# Tuning a minibinder against a DUF4258 protein

The starting design is an 83-residue minibinder, modelled against a DUF4258 domain-containing protein from Propionibacteriales.

Target: MGPAIYLGLVIADPSVVAKLHEKHTITLEQVREAIQWPAKARTAEETHPEHGWRVVAIGTAACGDTVLATLLPVPTWAGTAADTWVVLTARWVR

Starting design: GHLNQVPNSLFKVSLDGKELTVKSAFEDKDKNELIIKVKKLNPSSSHYVNLEVGGKTLRLRATFDLKKKTIRISVADIERAMQ

In silico complex, binder last:
């Protein structure tokens, strides 16, 4: 059993926000509704052979639809709050 | 190794007063190093880079690999400079 994943703050770069909107018709707010605390997202760890450890989260946005997001932890040495995660990508799951 | 990806947007790196274009970045947990792969890395006599992170600009000792176009920085040094 690994340590619990706590999605305390979910952030994204403006370019990722734009891509999510244009390609996937999803906003960062909808991602946060689905997976950022106090949402009860399900999480899984995965290790990409070239890019390393990441987290996949699945949860339900306020509209009732399911969001799947891929996340990287933000290292604490970067001056951010603990349990901060950056969205790499997200999409609706139907 | 145990390489964990670091989002490129979290920092900027400069060498000899010029910002470098970051292709990817990883934290090597075994060596406690930040590894930055850049698009172009020219030879330099400097042993230091400027790392912009968390609202601060840090001058940090770095190891360069011109063949791999990588820059390695001690995470311990980053942590000390961020204090």
């Amino acid at each position: 059993m690994g340590p619990a994943i706590y999605l305390g703050l979910v952030i994204a770069d403006p370019s990722v926000v734009a891509k999510l909107h244009e390609k996937h018709t999803i906003t960062l707010e909808q991602v946060r509704e689905a997976i950022q605390w106090p949402a009860k997202a399900r999480t899984a760890e995965e290790t990409h052979p070239e890019h390393g450890w990441r987290v996949v989260a699945i949860g339900t946005a306020a509209c009732g639809d399911t969001v799947l997001a891929t996340l990287l932890p933000v290292p604490t040495w970067a001056g951010t709050a603990a349990d901060t995660w950056v969205v790499l990508t997200a999409r609706w799951v139907r | 190794g145990h390489l964990n990806q670091v989002p490129n947007s979290l920092f900027k790196v400069s060498l000899d007063g010029k910002e470098l274009t970051v292709k990817s970045a990883f934290e090597d947990k075994d060596k406690n190093e930040l590894i930055i792969k850049v698009k172009k890395l020219n030879p330099s006599s400097s042993h230091y880079v400027n790392l912009e992170v968390g609202g601060k600009t840090l001058r940090l000792r770095a190891t360069f690999d011109l063949k791999k176009k990588t820059i390695r920085i001690s995470v311990a040094d980053i942590e000390r400079a961020m204090q």

The binder's first strand runs alongside target His51, and the following loop lies over target Asp13, Val74 and Val86. Side chains from its sheet and helix gather around target Trp77.

All structures and binding changes here are computed, not measured. Each variant is built on the template, the best design so far. Residues are the binder's unless marked as the target's.

## Variant 1

Asn4 grazes target His51 and Trp53, Phe26 rests on that histidine, and Ile78 and, faintly, Met82 touch target Trp77. Does changing Asn4 to Tyr, Phe26 to Tyr, Ile78 to Ala and Met82 to Leu improve recognition?

Prediction: No, it worsens greatly. No reliable complex emerges, and no single substitution can be blamed.

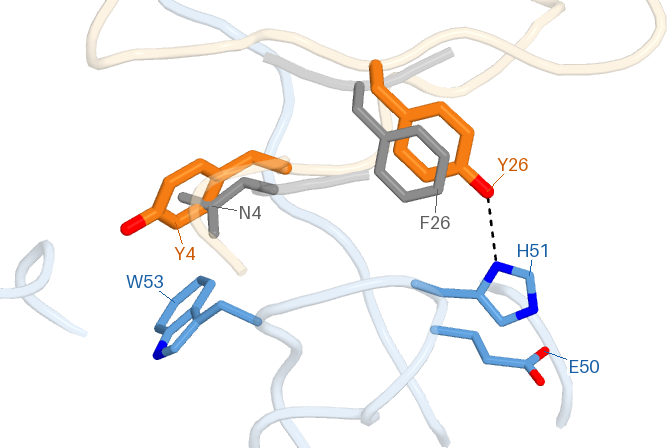
Phe26 to Tyr and Asn4 to Tyr near target Glu50, His51 and Trp53, with old side chains gray, new ones orange and target residues blue. Only one of the repeated predictions is pictured each time, with dashes for its possible hydrogen bonds; a bond that most other predictions lack is treated as absent in the text.

## Variant 2

Leu10 contacts target Val74, and Leu34 target Trp77. With both changed to Phe, how would the binder fare?

Prediction: Likely worse than the template. Both rings keep those partners and Phe10 adds target Ile11, but Val6, Pro7 and Val75 each lose a contact. The extra bulk may displace neighboring packing.

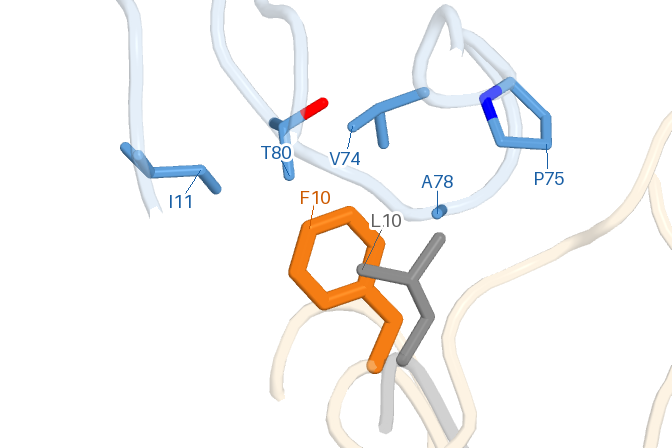
Leu10 to Phe near target Ile11 and Val74.

## Variant 3

Leu3 brushes target Trp53. Gln5 pairs backbones with target His51, packs against target His51 and Leu72, and hydrogen-bonds to target Arg54. What do Leu3 to Asn and Gln5 to Gly do to affinity?

Prediction: They leave it about unchanged. The binder shifts, Gly5 pairs with the backbone of target Pro73, and Asn3 remains peripheral. Fresh packing by His2, Asn4 and Pro7 may offset the losses.

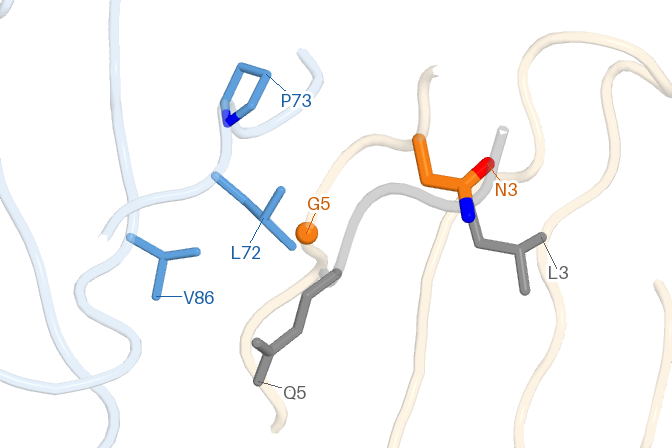
Gln5 to Gly and Leu3 to Asn near target Leu72 and Pro73, with the old binder laid onto the new pose.

## Variant 4

Gln5 reaches target Arg54, while Val75 lies against target Trp77. Do Gln5 to Val and Val75 to Leu improve recognition?

Prediction: No, it worsens. Packing and backbone pairing survive, but valine's nonpolar side chain cannot hydrogen-bond to the arginine. That loss is a plausible cause, though Leu75 may contribute.

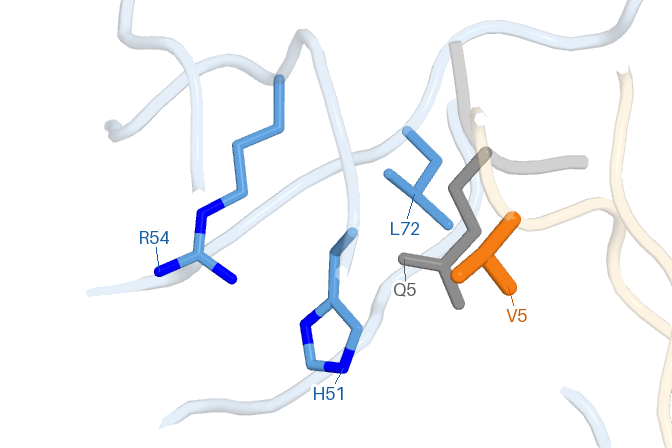
Gln5 to Val beside target His51, Arg54 and Leu72.

## Variant 5

Asn4 skims target His51 and Trp53, and Ile78 packs against target Trp77. How would a binder carrying Asn4 to Trp and Ile78 to Asn compare?

Prediction: Likely on par with the template. Trp4 spreads over target Glu45, Trp53, Arg54, Val55 and Pro73, while Asn78, Leu10 and Val75 lose hold of the target. Gains and losses may cancel.

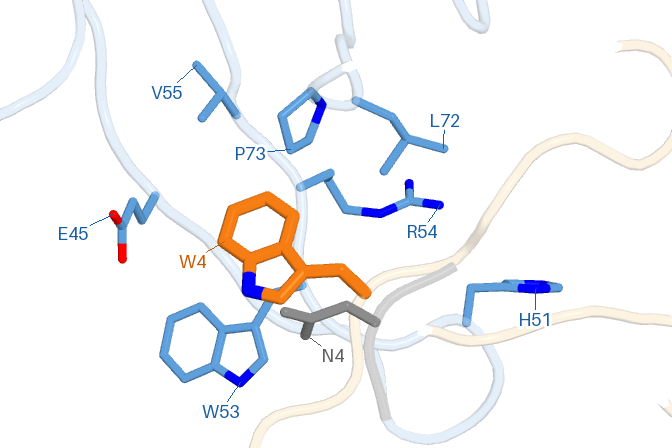
Asn4 to Trp among target Glu45, Trp53, Val55 and Pro73.

## Variant 6

Val6 sits against target Pro75 and Trp77, and Met82 grazes the same tryptophan. What do Val6 to Tyr and Met82 to Val do to affinity?

Prediction: They lower it sharply, leaving no dependable placement. Tyrosine may be too large for this spot, although it is not tested alone.

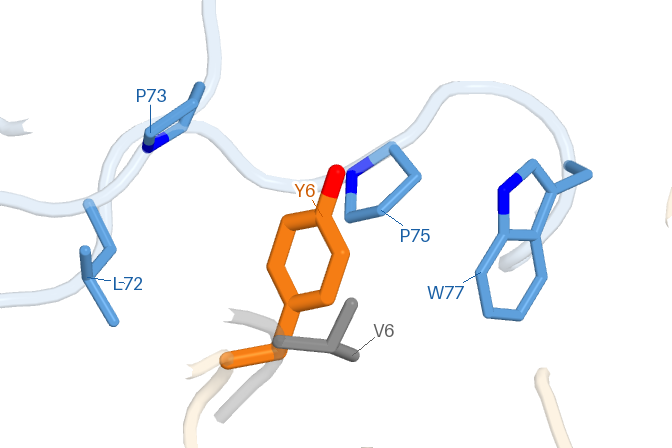
Val6 to Tyr near target Pro75 and Trp77, with the variant laid onto the earlier design's pose.

## Variant 7

Leu3 and Asn4 only brush target His51 and Trp53. Do Leu3 to Lys and Asn4 to Thr improve recognition?

Prediction: Yes, and this becomes the template. Lys3 pairs backbones with target Trp53 and Thr4 packs against target Pro73, though Val75 loses its contact. Together they may seat the first strand more firmly.

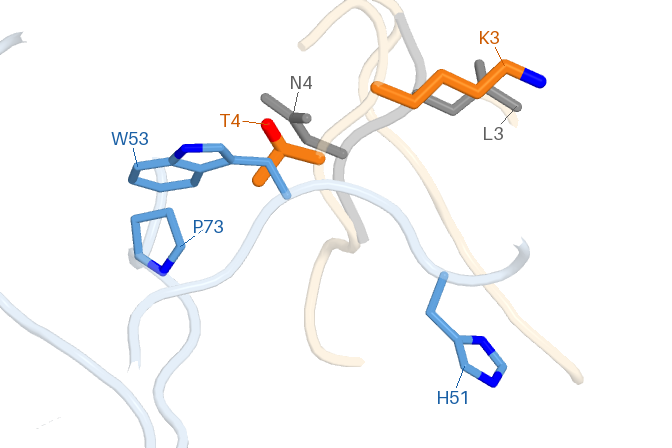
Leu3 to Lys and Asn4 to Thr near target His51, Trp53 and Pro73.

## Variant 8

Ser9 hydrogen-bonds to target Asp13, and Ile78 touches target Trp77. How would the binder fare with Ser9 to Phe and Ile78 to Met?

Prediction: Likely better, and both are carried forward. Phe9 covers target Ile11, Ala12, Asp13 and Val86, while Met78 keeps isoleucine's partner. Burying this largely nonpolar patch probably outweighs the lost hydrogen bond.

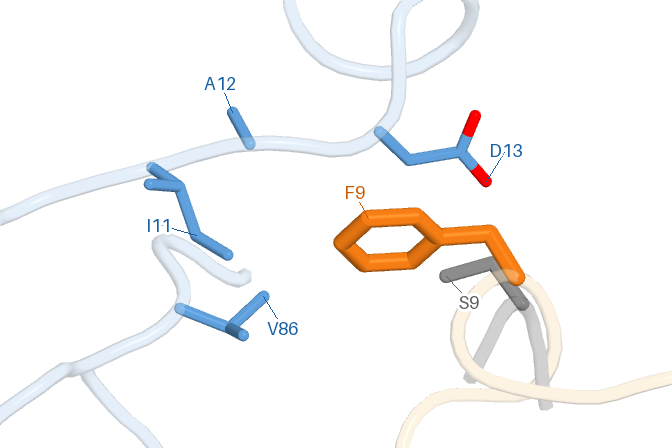
Ser9 to Phe over target Ile11, Ala12, Asp13 and Val86.

## Variant 9

Thr4 contacts target Pro73, and Pro7 target Leu72 and Val86. Ser24 has no stable partner, and Met82 grazes target Trp77. What do Thr4 to Asn, Pro7 to Ala, Ser24 to Glu and Met82 to Arg do to affinity?

Prediction: They raise it, giving a new template. Asn4 hydrogen-bonds to the backbone of target Trp53, Ala7 keeps target Val86, and Glu24 brushes target His51. Arg82 packs against target Trp77, and arginine often suits aromatic rings. Gln5 regains target His51, while Lys3 and Glu27 lose hydrogen bonds. The credit cannot be divided.

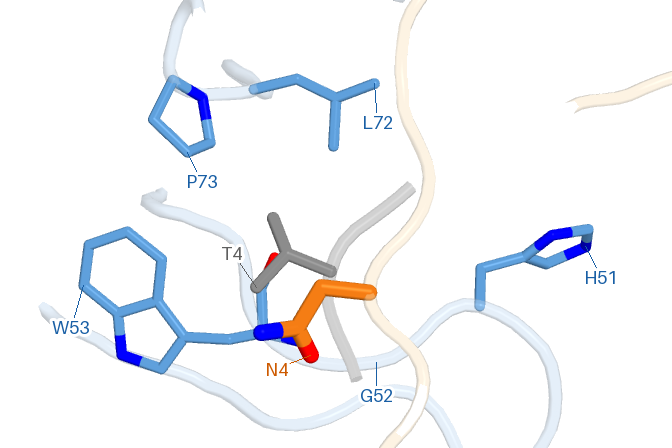
Thr4 to Asn near target Trp53 and Pro73.

## Variant 10

Gln5 contacts target His51, Arg54 and Leu72. Leu34 and, faintly, Glu79 touch target Trp77, and Gly54 pairs backbones with target Ala78. Do Gln5 to Asn, Leu34 to Tyr, Gly54 to Pro and Glu79 to Leu improve recognition?

Prediction: No, it worsens greatly, with no trustworthy complex. Proline restricts the backbone and lacks an amide hydrogen, making Pro54 one suspect among four.

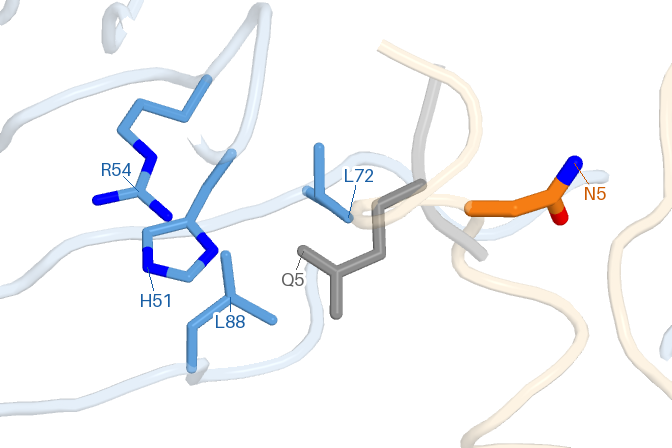
Gln5 to Asn near target His51, Arg54 and Leu72.

## Variant 11

Phe9 covers the patch around target Ile11, Met78 and Arg82 contact target Trp77, and Arg59 has no steady partner. How would Phe9 to Ser, Arg59 to Pro, Met78 to Ile and Arg82 to Met fare?

Prediction: Likely worse than the template. Ser9 reaches only target Asp13 and Met82 merely grazes the tryptophan, while Ile78 keeps its contact and Pro59 has none. Reduced packing probably explains the decline.

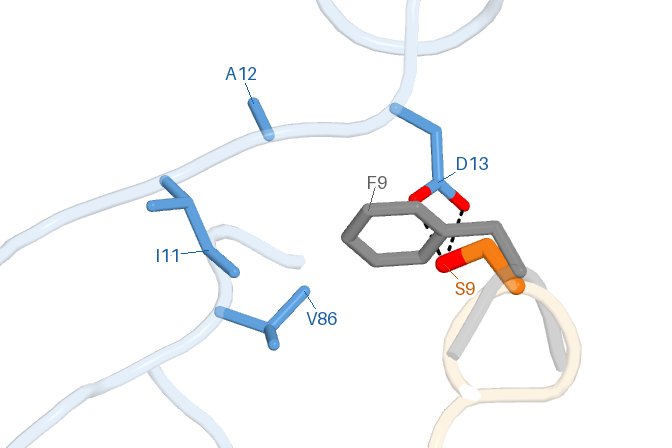
Phe9 to Ser beside target Ile11, Ala12, Asp13 and Val86.

## Variant 12

Asn4 and Gln5 hydrogen-bond to target Trp53, His51 and Arg54. Ala7 touches target Val86, and Arg82 target Trp77. What do Asn4 to Leu, Gln5 to Phe, Ala7 to Leu and Arg82 to Leu do to affinity?

Prediction: They lower it sharply. All four new side chains pack against the target, with Leu7 adding target Leu72 and Leu88. However, those hydrogen bonds vanish and Phe9 loses target Ile11 and Ala12. The added bulk may unseat the strand and loop.

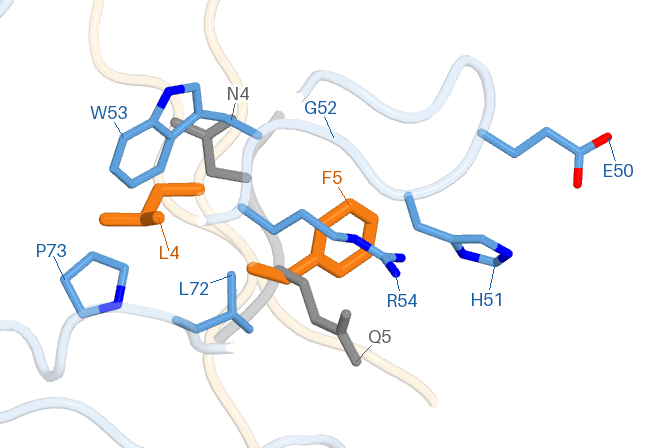
Gln5 to Phe and Asn4 to Leu near target His51, Trp53 and Arg54.

## Variant 13

Lys31 and His47 sit in loops without steady target contacts. Do Lys31 to Thr and His47 to Asn improve recognition?

Prediction: No, it is essentially unaffected, probably because neither replacement engages the target. The template stays.

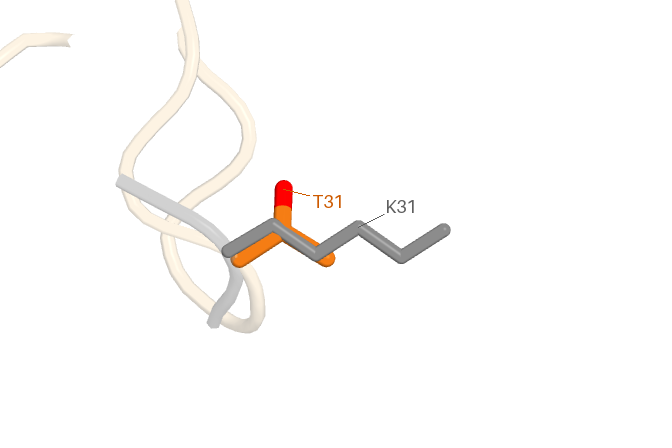
Lys31 to Thr, with no target residue close enough to draw.

## Variant 14

Phe11 and Glu79 graze target Trp77, Arg82 packs against it, and Glu24 brushes target His51. How would Phe11 to Trp, Glu24 to Asp, Glu79 to Ser and Arg82 to Lys fare?

Prediction: Likely far worse. Trp11 and Lys82 pack against the tryptophan, and Lys82 also bonds to its backbone. Asp24 stays marginal and Ser79 loses contact. Meanwhile Val53 loses the tryptophan and Gly54 its bond to target Ala78, suggesting that this rearrangement costs more than it adds.

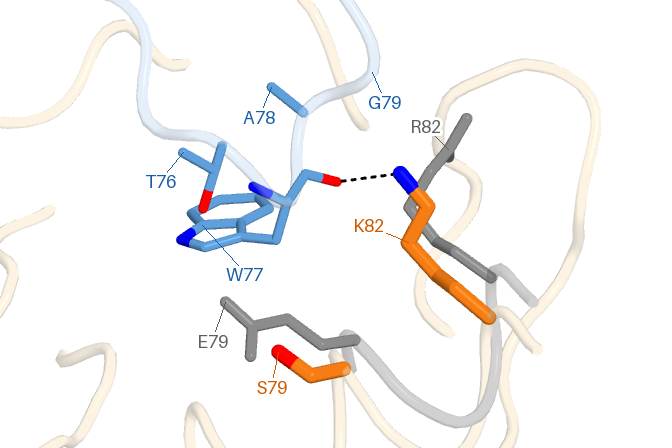
Arg82 to Lys and Glu79 to Ser near target Thr76, Trp77 and Ala78.

## Variant 15

Neither Lys31 nor Lys37, on the fourth strand, holds a target contact. What do Lys31 to Thr and Lys37 to Glu do to affinity?

Prediction: They leave it about unchanged, so the template stays. Both remain off the interface, and a new hydrogen bond from Glu24 to target His51 brings no evident benefit.

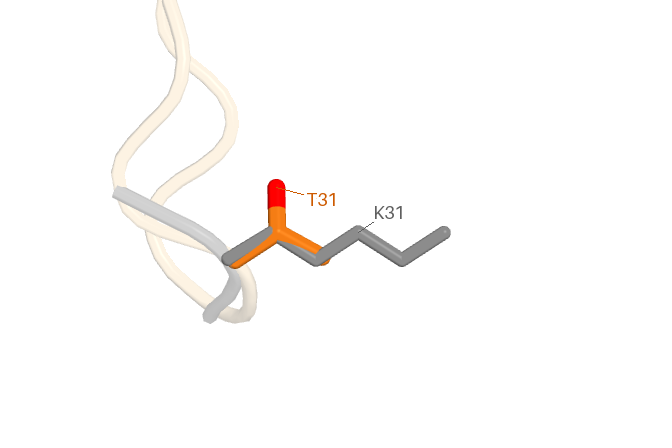
Lys31 to Thr, too far from the target for any of its residues to appear.

## Variant 16

His47 and Glu52, on the fifth strand, lack stable target partners. Do His47 to Asn and Glu52 to Ile improve recognition?

Prediction: No, it is much the same, and the template stays. Neither engages the target. Phe11 replaces Val75 against target Trp77, apparently an even trade.

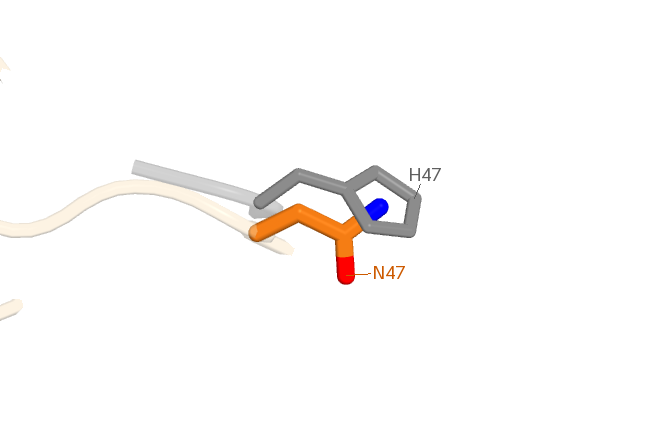
His47 to Asn, with no target residue nearby to show.

## Variant 17

Phe9 spans target Ile11, Ala12, Asp13 and Val86, and Met78 meets target Trp77. How would the binder fare with only Phe9 to Ser and Met78 to Ile?

Prediction: Likely worse. Ser9 retains only target Asp13, while Ile78 still meets the tryptophan and Glu27 gains a hydrogen bond to it. Losing the phenyl ring is the likelier cause, though these two positions always change together here.

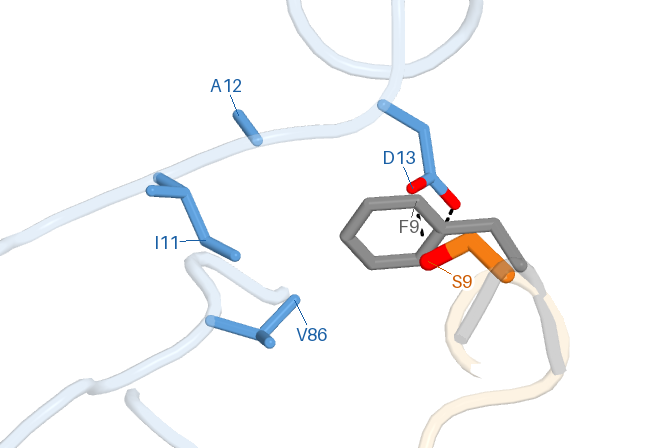
Phe9 to Ser near target Ile11, Asp13 and Val86.

## What the target wants

The best design is variant 9, predicted to bind far better than the start, with a confidently modelled interface. It carries Leu3 to Lys, Pro7 to Ala, Ser9 to Phe, Ser24 to Glu, Ile78 to Met and Met82 to Arg.

Final design: GHKNQVANFLFKVSLDGKELTVKEAFEDKDKNELIIKVKKLNPSSSHYVNLEVGGKTLRLRATFDLKKKTIRISVADMERARQ

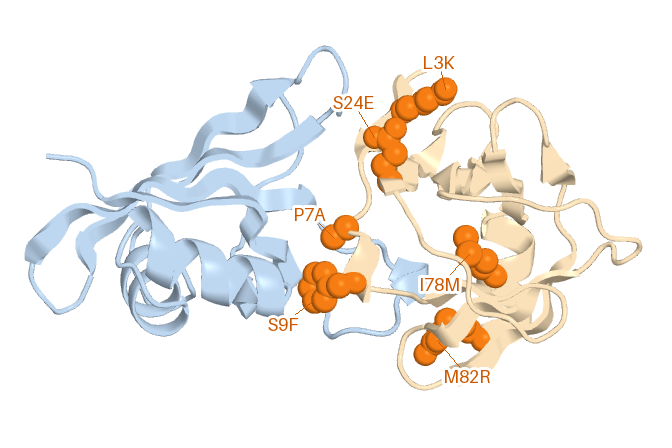
The final complex, with the target pale blue, the binder pale orange and side chains differing from the start as orange spheres.

The predictions favor a first strand that hydrogen-bonds, with Asn4 reaching the backbone of target Trp53 and Gln5 engaging target His51 and Arg54, supported by Phe26 on the histidine. In the following loop they favor compact nonpolar residues at 6 and 7, leucine at 10 and an aromatic ring at 9 over target Ile11 and Val86. Target Trp77 is best enclosed by the aliphatic Val6, Leu34, Val53, Val75 and Met78, together with Arg82, while Gly54 bonds to the backbone of target Ala78.

Variants with larger residues at 6, 7, 10, 11 or 34, or without the Gly54 bond, have weaker predicted binding, though always alongside other substitutions. Replacing Gln5 never helps, and the changes at 31, 37, 47 and 52 offer no predicted gain.